Interviewer: The target is a TlpA disulfide reductase family protein from an unclassified Chryseobacterium, and the binder is a nanobody. Residues are numbered sequentially along each chain shown.

Target sequence: MKLSEIIKKNKYTMLDFWASWCMPCRAEFPNQRKAYEQYHQKGFEIYAVSLDDTMKSWLKALEKENTPWYNLVDVKGMKGNSTNSYGVNSIPATFLITQNGTIIASGDELRGNGLRKILKNLFK

Starting nanobody: QVQLVESGGGLVQAGGSLRLSCAASGFTISTYLAWWYRQAPGKEREWVAAINDSGSETWYADSVKGRFTISRDNAKNTVYLQMNSLKPEDTAVYYCNVQEVYDGIDADNYWGQGTQVTVSA

In silico complex, binder last:
């Protein structure tokens, strides 16, 4: 299912650019998992795109992290079309997107407790 | 109309073998990465095997290494999972998934409906 379809199916979608070598990206997964557990049934989805340049590195990290959301890879890494489309020059890079495609939060706003605080307010 | 259809599941005794097939229709699978996932009752869906578009590289989760083999036949538009030395913990619904490698964030990504594998003690 394409990201555009997932955005339309959910009230809010977080687009998460990460990689196996990005320790700050992986350090956020516990916070993201808590948010997913609390809000997924209410219409929150996560769409994770790995920027790993090898399938081996990505799949090994995915096996260890076992994240329950959508997981894709852009095999072109940081030079891929997905990073260009969202202006991503470094990771972590995260975008909270409404059902109509509007980005309403990004970056540091979504780190730590930030994602859950925003979602709590949105799902009141 | 685009679809993936898994087949080859069933009931098998521990130590037995099954071969799963994933047939694509409505599109050509040769430019797609392919995976087998599984989901046991009450558990999260997990990745078990992957293969690149040409079939030249394969990857396996630690839990299935040496027992499962992913393969593809691009001429038949089909991905396979050979499962040997099956264990009761391999009991799950097995899903085929494919992702187009070239189009970035809106790349086509398709899931099959799954096939049940049940391994009895």
């Amino acid at each position: 299912m394409k990201l555009s379809e997932i955005i339309k199916k959910n009230k809010y979608t977080m687009l998460d650019f990460w990689a196996s070598w990005c320790m700050p990206c992986r350090a956020e997964f516990p916070n993201q998992r808590k948010a997913y557990e609390q809000y997924h049934q209410k219409g929150f989805e996560i769409y994770a795109v790995s920027l790993d340049d090898t399938m081996k590195s990505w799949l090994k990290a995915l096996e260890k992290e076992n994240t329950p959301w959508y997981n894709l890879v852009d095999v072109k890494g940081m030079k891929g079309n997905s990073t260009n489309s969202y202006g991503v020059n470094s990771i972590p890079a995260t975008f909270l997107i409404t059902q109509n495609g509007t980005i309403i939060a990004s970056g540091d706003e979504l780190r730590g407790n930030g994602l859950r605080k925003i979602l709590k307010n949105l799902f009141k | 109309q685009v679809q993936l259809v898994e087949s080859g599941g069933g009931l098998v005794q521990a130590g037995g073998s099954l071969r799963l097939s994933c047939a694509a229709s409505g599109f050509t699978i040769s430019t797609y990465l392919a995976w087998w996932y599984r989901q046991a009752p009450g558990k999260e869906r997990e990745w078990v095997a992957a293969i690149n578009d040409s079939g030249s590289e394969t990857w396996y989760a630690d839990s299935v290494k040496g027992r499962f083999t992913i393969s593809r036949d691009n001429a038949k538009n089909t991905v396979y999972l050979q499962m040997n030395s099956l264990k009761p913990e391999d009991t799950a619904v097995y899903y085929c998934n494919v992702q187009e490698v070239y189009d970035g964030i809106d790349a086509d990504n398709y899931w099959g409906q799954g096939t049940q594998v049940t391994v009895s003690a």

The structures and binding effects discussed here all come from computer prediction; none has been measured.

The first step makes four substitutions in the nanobody: Thr31 to Asp in CDR1, Asn52 to Ser in CDR2, and Glu100 to Asp and Val101 to Ile in CDR3. What happens?

Designer: Together they are predicted to diminish binding, so the starting design remains the running best. Before the change, only Val101 comes near the target, lightly brushing Val75; the other three have no lasting contact. Afterwards the model settles on no reliable placement for the nanobody. The old contacts don't explain the drop, and nothing separates the four.

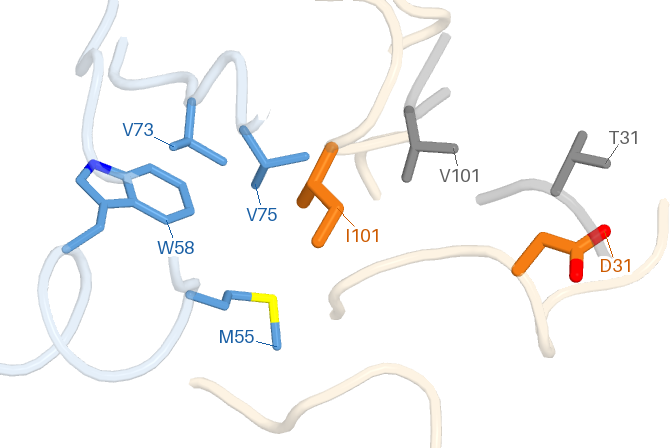
Close-up of Val101 to Ile and Thr31 to Asp, with the old side chains gray, the new ones orange and target residues Met55, Trp58, Val73 and Val75 blue. These views use one predicted model apiece and draw its polar contacts as dashes; a bond that most other predictions lack is treated as absent in the text.

Interviewer: The next step starts again from the original. Ala50 to Pro is in CDR2; Tyr102 to Phe, Ala107 to Gly and Asn109 to Tyr are in CDR3.

Designer: This combination is a poorer predicted binder and is dropped. In the starting design, Asn109 pairs backbone to backbone with the target's Met1 and rests against Met1 and Leu72, while Ala50 sits against Leu59. Tyr102 and Ala107 make only glancing contact. The variant has no dependable predicted pose, so its new contacts can't be read. One possible reason is that tyrosine is too bulky for the space asparagine fills, but the other three changes could matter as much.

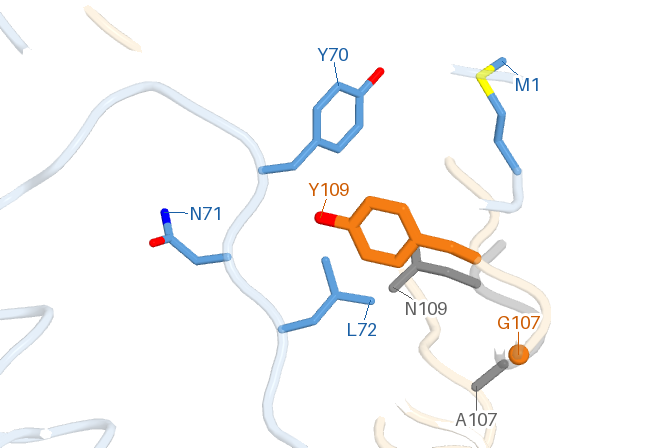
Close-up of Asn109 to Tyr and Ala107 to Gly, beside target residues Met1, Tyr70, Asn71 and Leu72.

Interviewer: Now Asn109 changes alone, to His.

Designer: That substitution is predicted to boost binding, and it becomes the running best. His109 keeps the backbone pairing with Met1 and the contacts with Met1 and Leu72. Its side chain adds a hydrogen bond to Met1's backbone and reaches Tyr70. Elsewhere, Asp103 gains a backbone pairing with Asn81. A likely reason is that histidine offers both a polar group and an aromatic ring, which suits this mixed patch of the target.

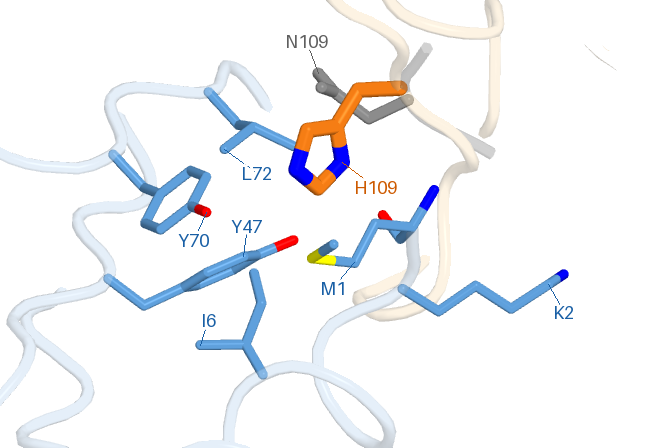
Close-up of Asn109 to His, with target residues Met1, Lys2, Ile6, Tyr47, Tyr70 and Leu72.

Interviewer: With His109 in place, the next step pairs Leu33 to Ile, in CDR1, with Asp106 to Glu, in CDR3.

Designer: The pair is expected to hurt, so neither is kept. Leu33 had been lying against the target's Met55, and Asp106 against Lys2, with a hydrogen bond from its own backbone to Lys2. Both replacements are conservative: one greasy side chain for another, one acid for a longer one. Yet the model no longer finds a convincing binding arrangement. The contacts don't show which change is responsible.

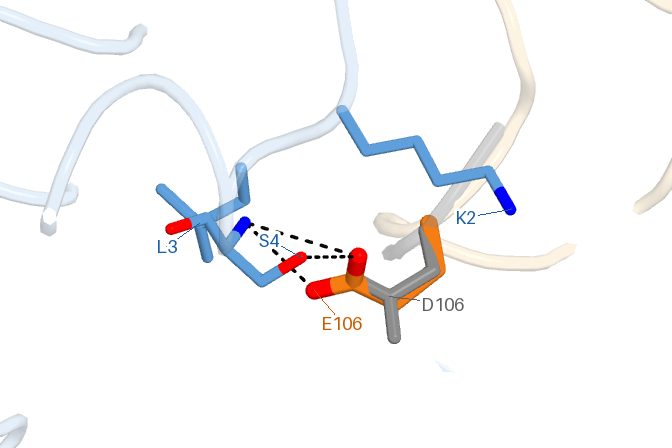
Close-up of Asp106 to Glu, near target residues Lys2, Leu3 and Ser4.

Interviewer: Next come four CDR3 substitutions: Gln99 to Lys, Asp103 to Asn, Asp108 to Asn and Tyr110 to Arg.

Designer: Predicted binding falls sharply, and the running best stands. Gln99 was touching Leu72, its side chain hydrogen-bonded to Val73's backbone. Asp103 and Asp108 formed salt bridges with the target's Lys76 and Lys2, respectively. Tyr110 only grazed Met1. The variant has no trustworthy pose. The set removes two negative charges and adds two positive ones opposite those lysines, which plausibly weakens the attraction, though no single change can be blamed.

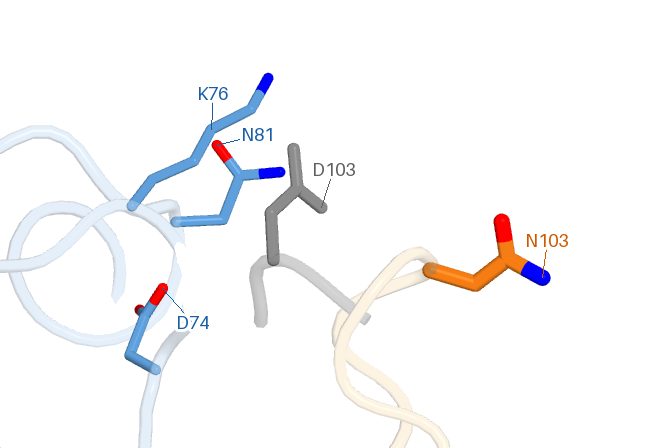
Close-up of Asp103 to Asn, the variant laid onto the earlier design's pose, with target residues Asp74, Lys76 and Asn81.

Interviewer: Another CDR3 set follows: Tyr102 to Trp, Ile105 to Ala, Asp106 to Asn and Ala107 to Met.

Designer: It is a far poorer predicted binder and goes no further. Ile105 had been buried among Leu3, Leu15, Phe17, Ser82 and Tyr86 of the target, with its backbone hydrogen-bonded to Tyr47. Asp106 engaged Lys2, while Tyr102 and Ala107 made slight contacts. No believable pose emerges for the variant. Alanine would fill much less of that greasy pocket, a probable part of the loss, but three other changes came with it.

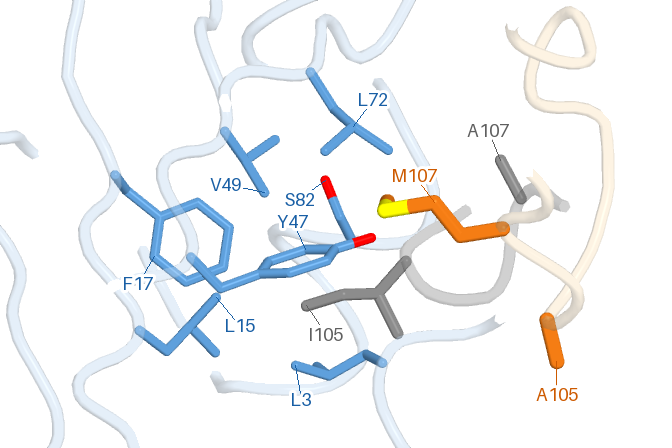
Close-up of Ile105 to Ala and Ala107 to Met, the variant laid onto the earlier design's pose, with target residues Leu3, Leu15, Phe17, Tyr47, Val49, Leu72 and Ser82.

Interviewer: Then a single substitution in CDR3, Gly104 to Leu.

Designer: This one is expected to hurt badly, and Gly104 stays. The glycine only skims Asp74, Asn81 and Ser82, but with leucine the predicted complex loses its definition. Since nothing else changed, the loss belongs to this position. Glycine has no side chain, so the likeliest reason is that leucine's bulk does not fit so close to the target.

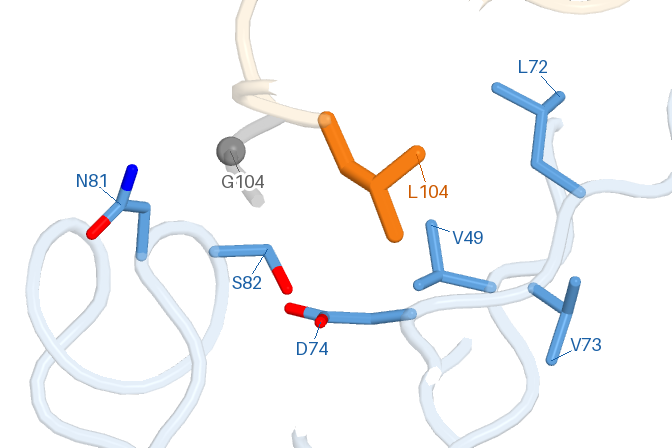
Close-up of Gly104 to Leu, with target residues Val49, Leu72, Val73, Asp74, Asn81 and Ser82.

Interviewer: The following step returns to position 105 in CDR3 and changes Ile105 to Val.

Designer: It is a better predicted binder and the new running best. Val105 keeps Leu3, Phe17, Ser82 and Tyr86, along with the backbone hydrogen bond to Tyr47, and gives up only Leu15. Nearby, Val101 now rests against Val75, and Gly104's backbone hydrogen-bonds to Asp74, while Asp106's backbone loses its bond to Lys2. Perhaps the slightly smaller side chain still fills the pocket while letting the loop settle closer.

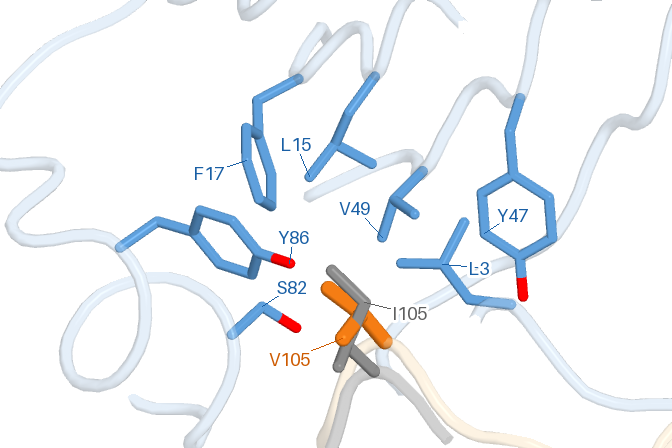
Close-up of Ile105 to Val, with target residues Leu3, Leu15, Phe17, Tyr47, Val49, Ser82 and Tyr86.

Interviewer: Two substitutions come next: Trp35 to Tyr, in CDR1, and Val101 to Pro, in CDR3.

Designer: Together they are predicted to boost binding by a wide margin, and both are carried forward. Tyr35 still meets Leu59 but leaves Trp58. Pro101 keeps its contact with Val75 and adds a backbone pairing with it. Ala50 regains Leu59, while Trp47 loses a hydrogen bond to Leu59's backbone and Asp103 trades its contacts with Lys76 and Asn81 for a backbone bond to Asp74. Proline's rigidity may help hold the loop in place, but the pair was never split, so the credit is shared.

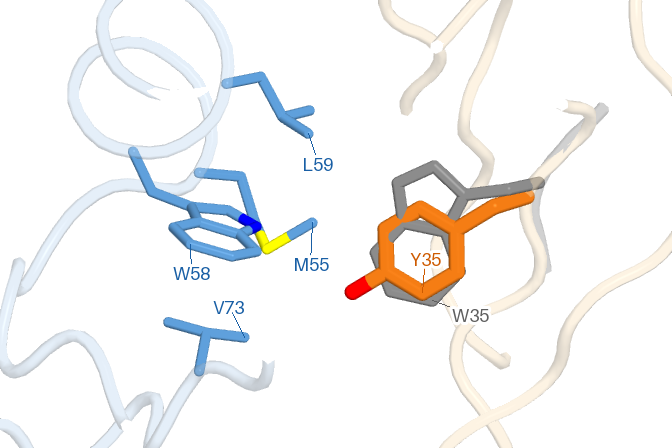
Close-up of Trp35 to Tyr, with target residues Met55, Trp58, Leu59 and Val73.

Interviewer: Now Trp59 to Lys, a lone substitution in CDR2.

Designer: It is a far poorer predicted binder, so Trp59 is retained. The tryptophan spreads over the target's Met55, Lys56 and Leu59; lysine still reaches Lys56 and Leu59 but loses Met55. Some CDR3 contacts go too, including Asp106's salt bridge with Lys2. The probable reason is that lysine swaps a broad aromatic surface for a positive charge beside Lys56, which is also positive.

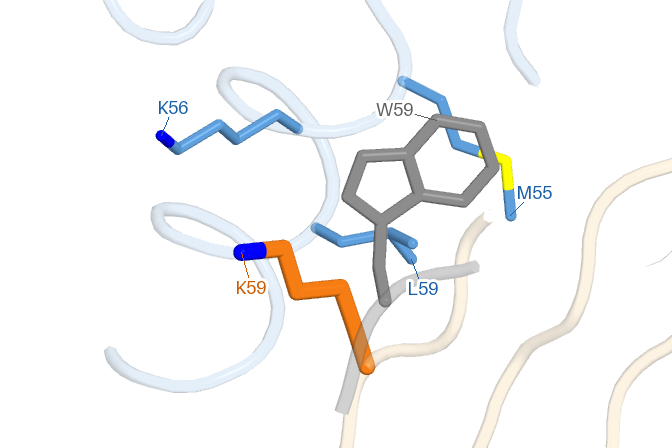
Close-up of Trp59 to Lys, with target residues Met55, Lys56 and Leu59.

Interviewer: In the next step, Asp106 to Gly and Tyr110 to His are made together in CDR3.

Designer: The pair is predicted to diminish binding severely, and the running best is unchanged. Asp106 had a salt bridge with the target's Lys2 and a backbone hydrogen bond to it; Gly106 merely grazes Lys2 and Leu3. Position 110 touches Met1 only lightly before and after. Losing the negative charge opposite Lys2 is a reasonable suspect, though the histidine isn't cleared.

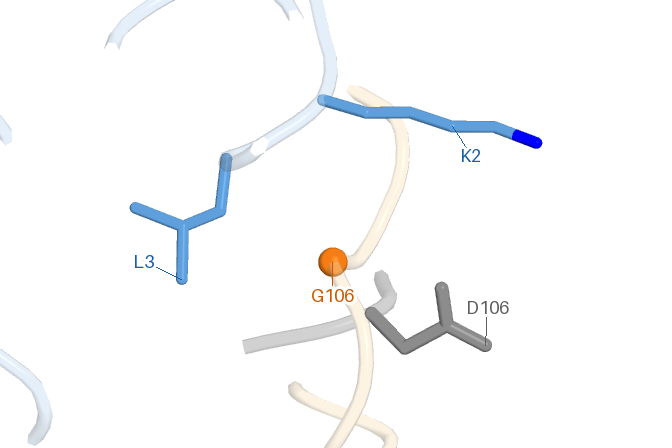
Close-up of Asp106 to Gly, with target residues Lys2 and Leu3.

Interviewer: Then four at once: Tyr35 to Trp in CDR1, with Asp103 to Ile, Ala107 to Ser and His109 to Asn in CDR3. Two of these restore starting residues.

Designer: Binding is expected to suffer greatly, and all four are discarded. Tyr35 was against Leu59, Asp103 had its backbone bond to Asp74 and lay against Asn81, and His109 held Met1, Tyr70 and Leu72. The model can't place the variant with confidence. Asparagine gives up histidine's ring, which fits the earlier gain at 109, but the loss can't be divided among the four.

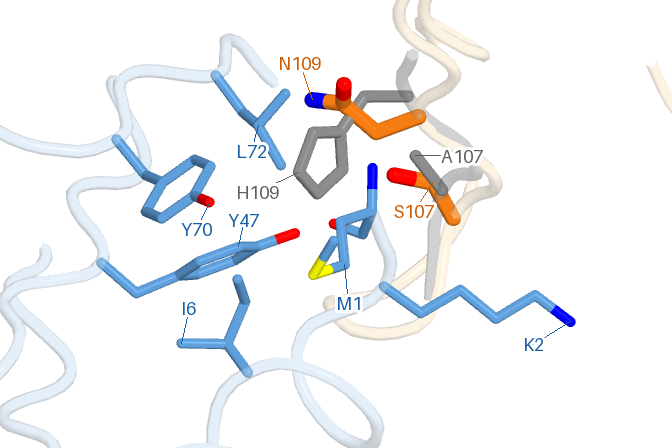
Close-up of His109 to Asn and Ala107 to Ser, with target residues Met1, Lys2, Ile6, Tyr47, Tyr70 and Leu72.

Interviewer: What about Tyr110 to Trp, on its own in CDR3?

Designer: Predicted binding is essentially unchanged, so the running best keeps Tyr110. Trp110 lies more fully against the target's Met1, which the tyrosine only brushes. That extra greasy contact seems to be worth little here.

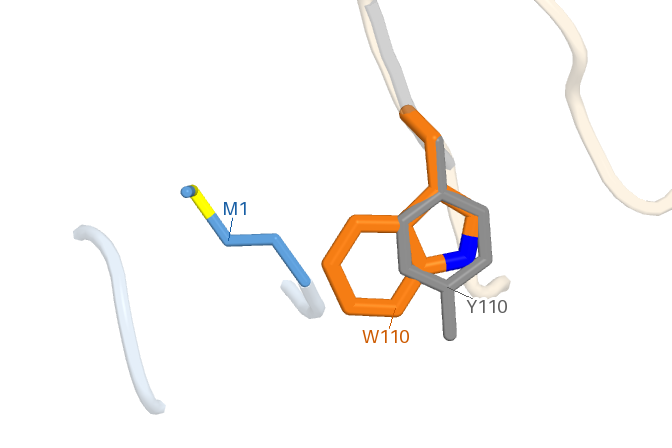
Close-up of Tyr110 to Trp, beside target residue Met1.

Interviewer: The next step includes that same substitution, Tyr110 to Trp, plus Leu33 to Phe in CDR1 and Glu100 to Asp and Asp103 to Asn in CDR3.

Designer: The set is a better predicted binder, and all four enter the running best. Phe33 still covers Met55, now joined by Tyr35, which leaves Leu59. Asn103 loses the backbone bond to Asp74 but no longer places a negative charge beside that acid, a plausible benefit. Gln99 now hydrogen-bonds to Asn71's backbone, and His109 to Tyr47. As Trp110 alone changed almost nothing, the gain probably rests with the other three, singly or together.

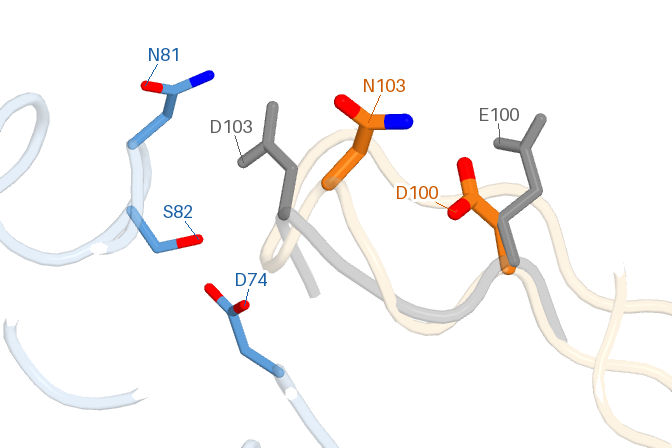
Close-up of Asp103 to Asn and Glu100 to Asp, with target residues Asp74, Asn81 and Ser82.

Interviewer: Tyr102 to Phe comes next, alone in CDR3.

Designer: No real difference is predicted, and Tyr102 stays. Both residues rest against the target's Val75 and hydrogen-bond to Lys76 through their backbone. Phenylalanine lacks only the hydroxyl, which seems to matter little here.

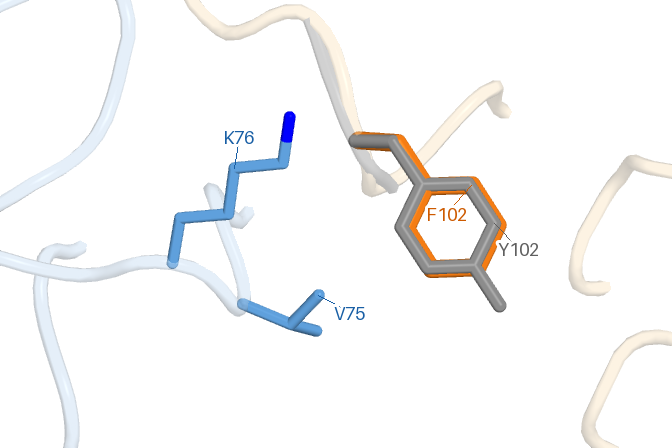
Close-up of Tyr102 to Phe, with target residues Val75 and Lys76.

Interviewer: And Trp110 to Tyr, reversing one of the substitutions just adopted?

Designer: It is expected neither to help nor to hurt noticeably, so Trp110 remains. Tyrosine makes a lighter contact with Met1, yet the prediction hardly moves, matching the forward change.

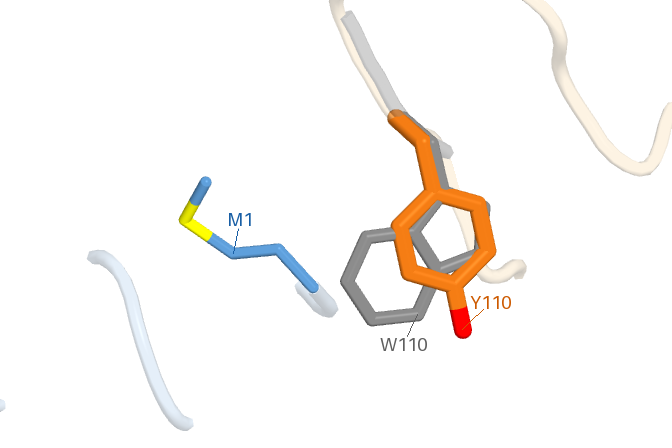
Close-up of Trp110 to Tyr, beside target residue Met1.

Interviewer: The next step combines Gly104 to Arg and Asp106 to Ser, both in CDR3.

Designer: The pair is a much poorer predicted binder and is rejected. Gly104 had been skimming Asp74 and Ser82, and Asp106 lightly touching Lys2; the variant has no reliable pose. Arginine's size is the likelier problem, given what leucine did at 104, but serine also removes a negative charge near Lys2.

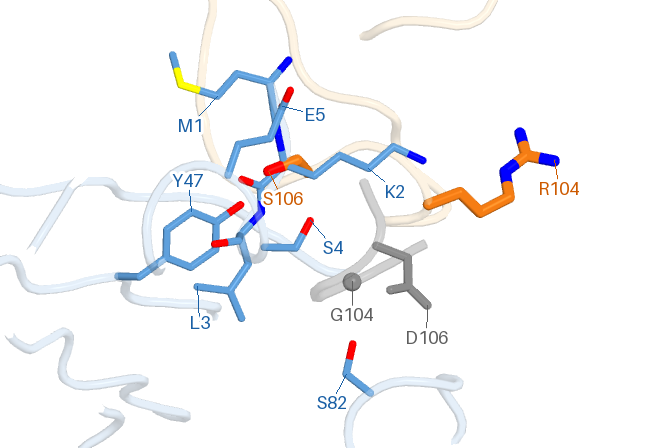
Close-up of Gly104 to Arg and Asp106 to Ser, the variant laid onto the earlier design's pose, with target residues Met1, Lys2, Leu3, Ser4, Glu5, Tyr47 and Ser82.

Interviewer: Which design stands at the end?

Designer: The one carrying Phe33, Tyr35, Asp100, Pro101, Asn103, Val105, His109 and Trp110. It is a far better predicted binder than the starting nanobody, and its modelled interface is confident.

Final nanobody: QVQLVESGGGLVQAGGSLRLSCAASGFTISTYFAYWYRQAPGKEREWVAAINDSGSETWYADSVKGRFTISRDNAKNTVYLQMNSLKPEDTAVYYCNVQDPYNGVDADHWWGQGTQVTVSA

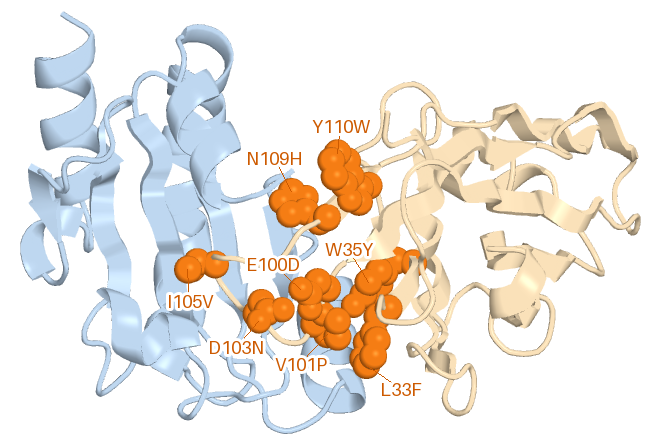
The whole final complex, with the target pale blue, the nanobody pale orange and the side chains that differ from the start shown as orange spheres.

Interviewer: What, then, does this target want from a binder?

Designer: The predictions favor a CDR3 that fits closely and stays mostly greasy at its center. Position 105 wants a mid-sized aliphatic side chain, valine over isoleucine, in the pocket of Leu3, Leu15, Phe17, Ser82 and Tyr86. Position 104 wants glycine; bulk there is best avoided. Histidine suits 109, where it combines polar and aromatic contact around Met1, Tyr47, Tyr70 and Leu72.

Trp59 should keep its broad aromatic face over Met55, Lys56 and Leu59, and a positive charge there is unwelcome. Tyr35 and Pro101 are favored as a pair. Phe33, Asp100 and Asn103 are favored as a group, with less certainty, since Asp100 and Asn103 also appear in losing sets.

Near Lys2, acids look sensible at 106 and 108. Every replacement of Asp106 lost, but always alongside another change, and Asp108 was replaced only within a losing set. Gln99 is likewise worth keeping, on similarly mixed evidence. Positions 102 and 110 are more forgiving: tyrosine or phenylalanine serves at the first, tyrosine or tryptophan at the second. Glu44's salt bridge with Arg33 was never tested, so its importance remains open.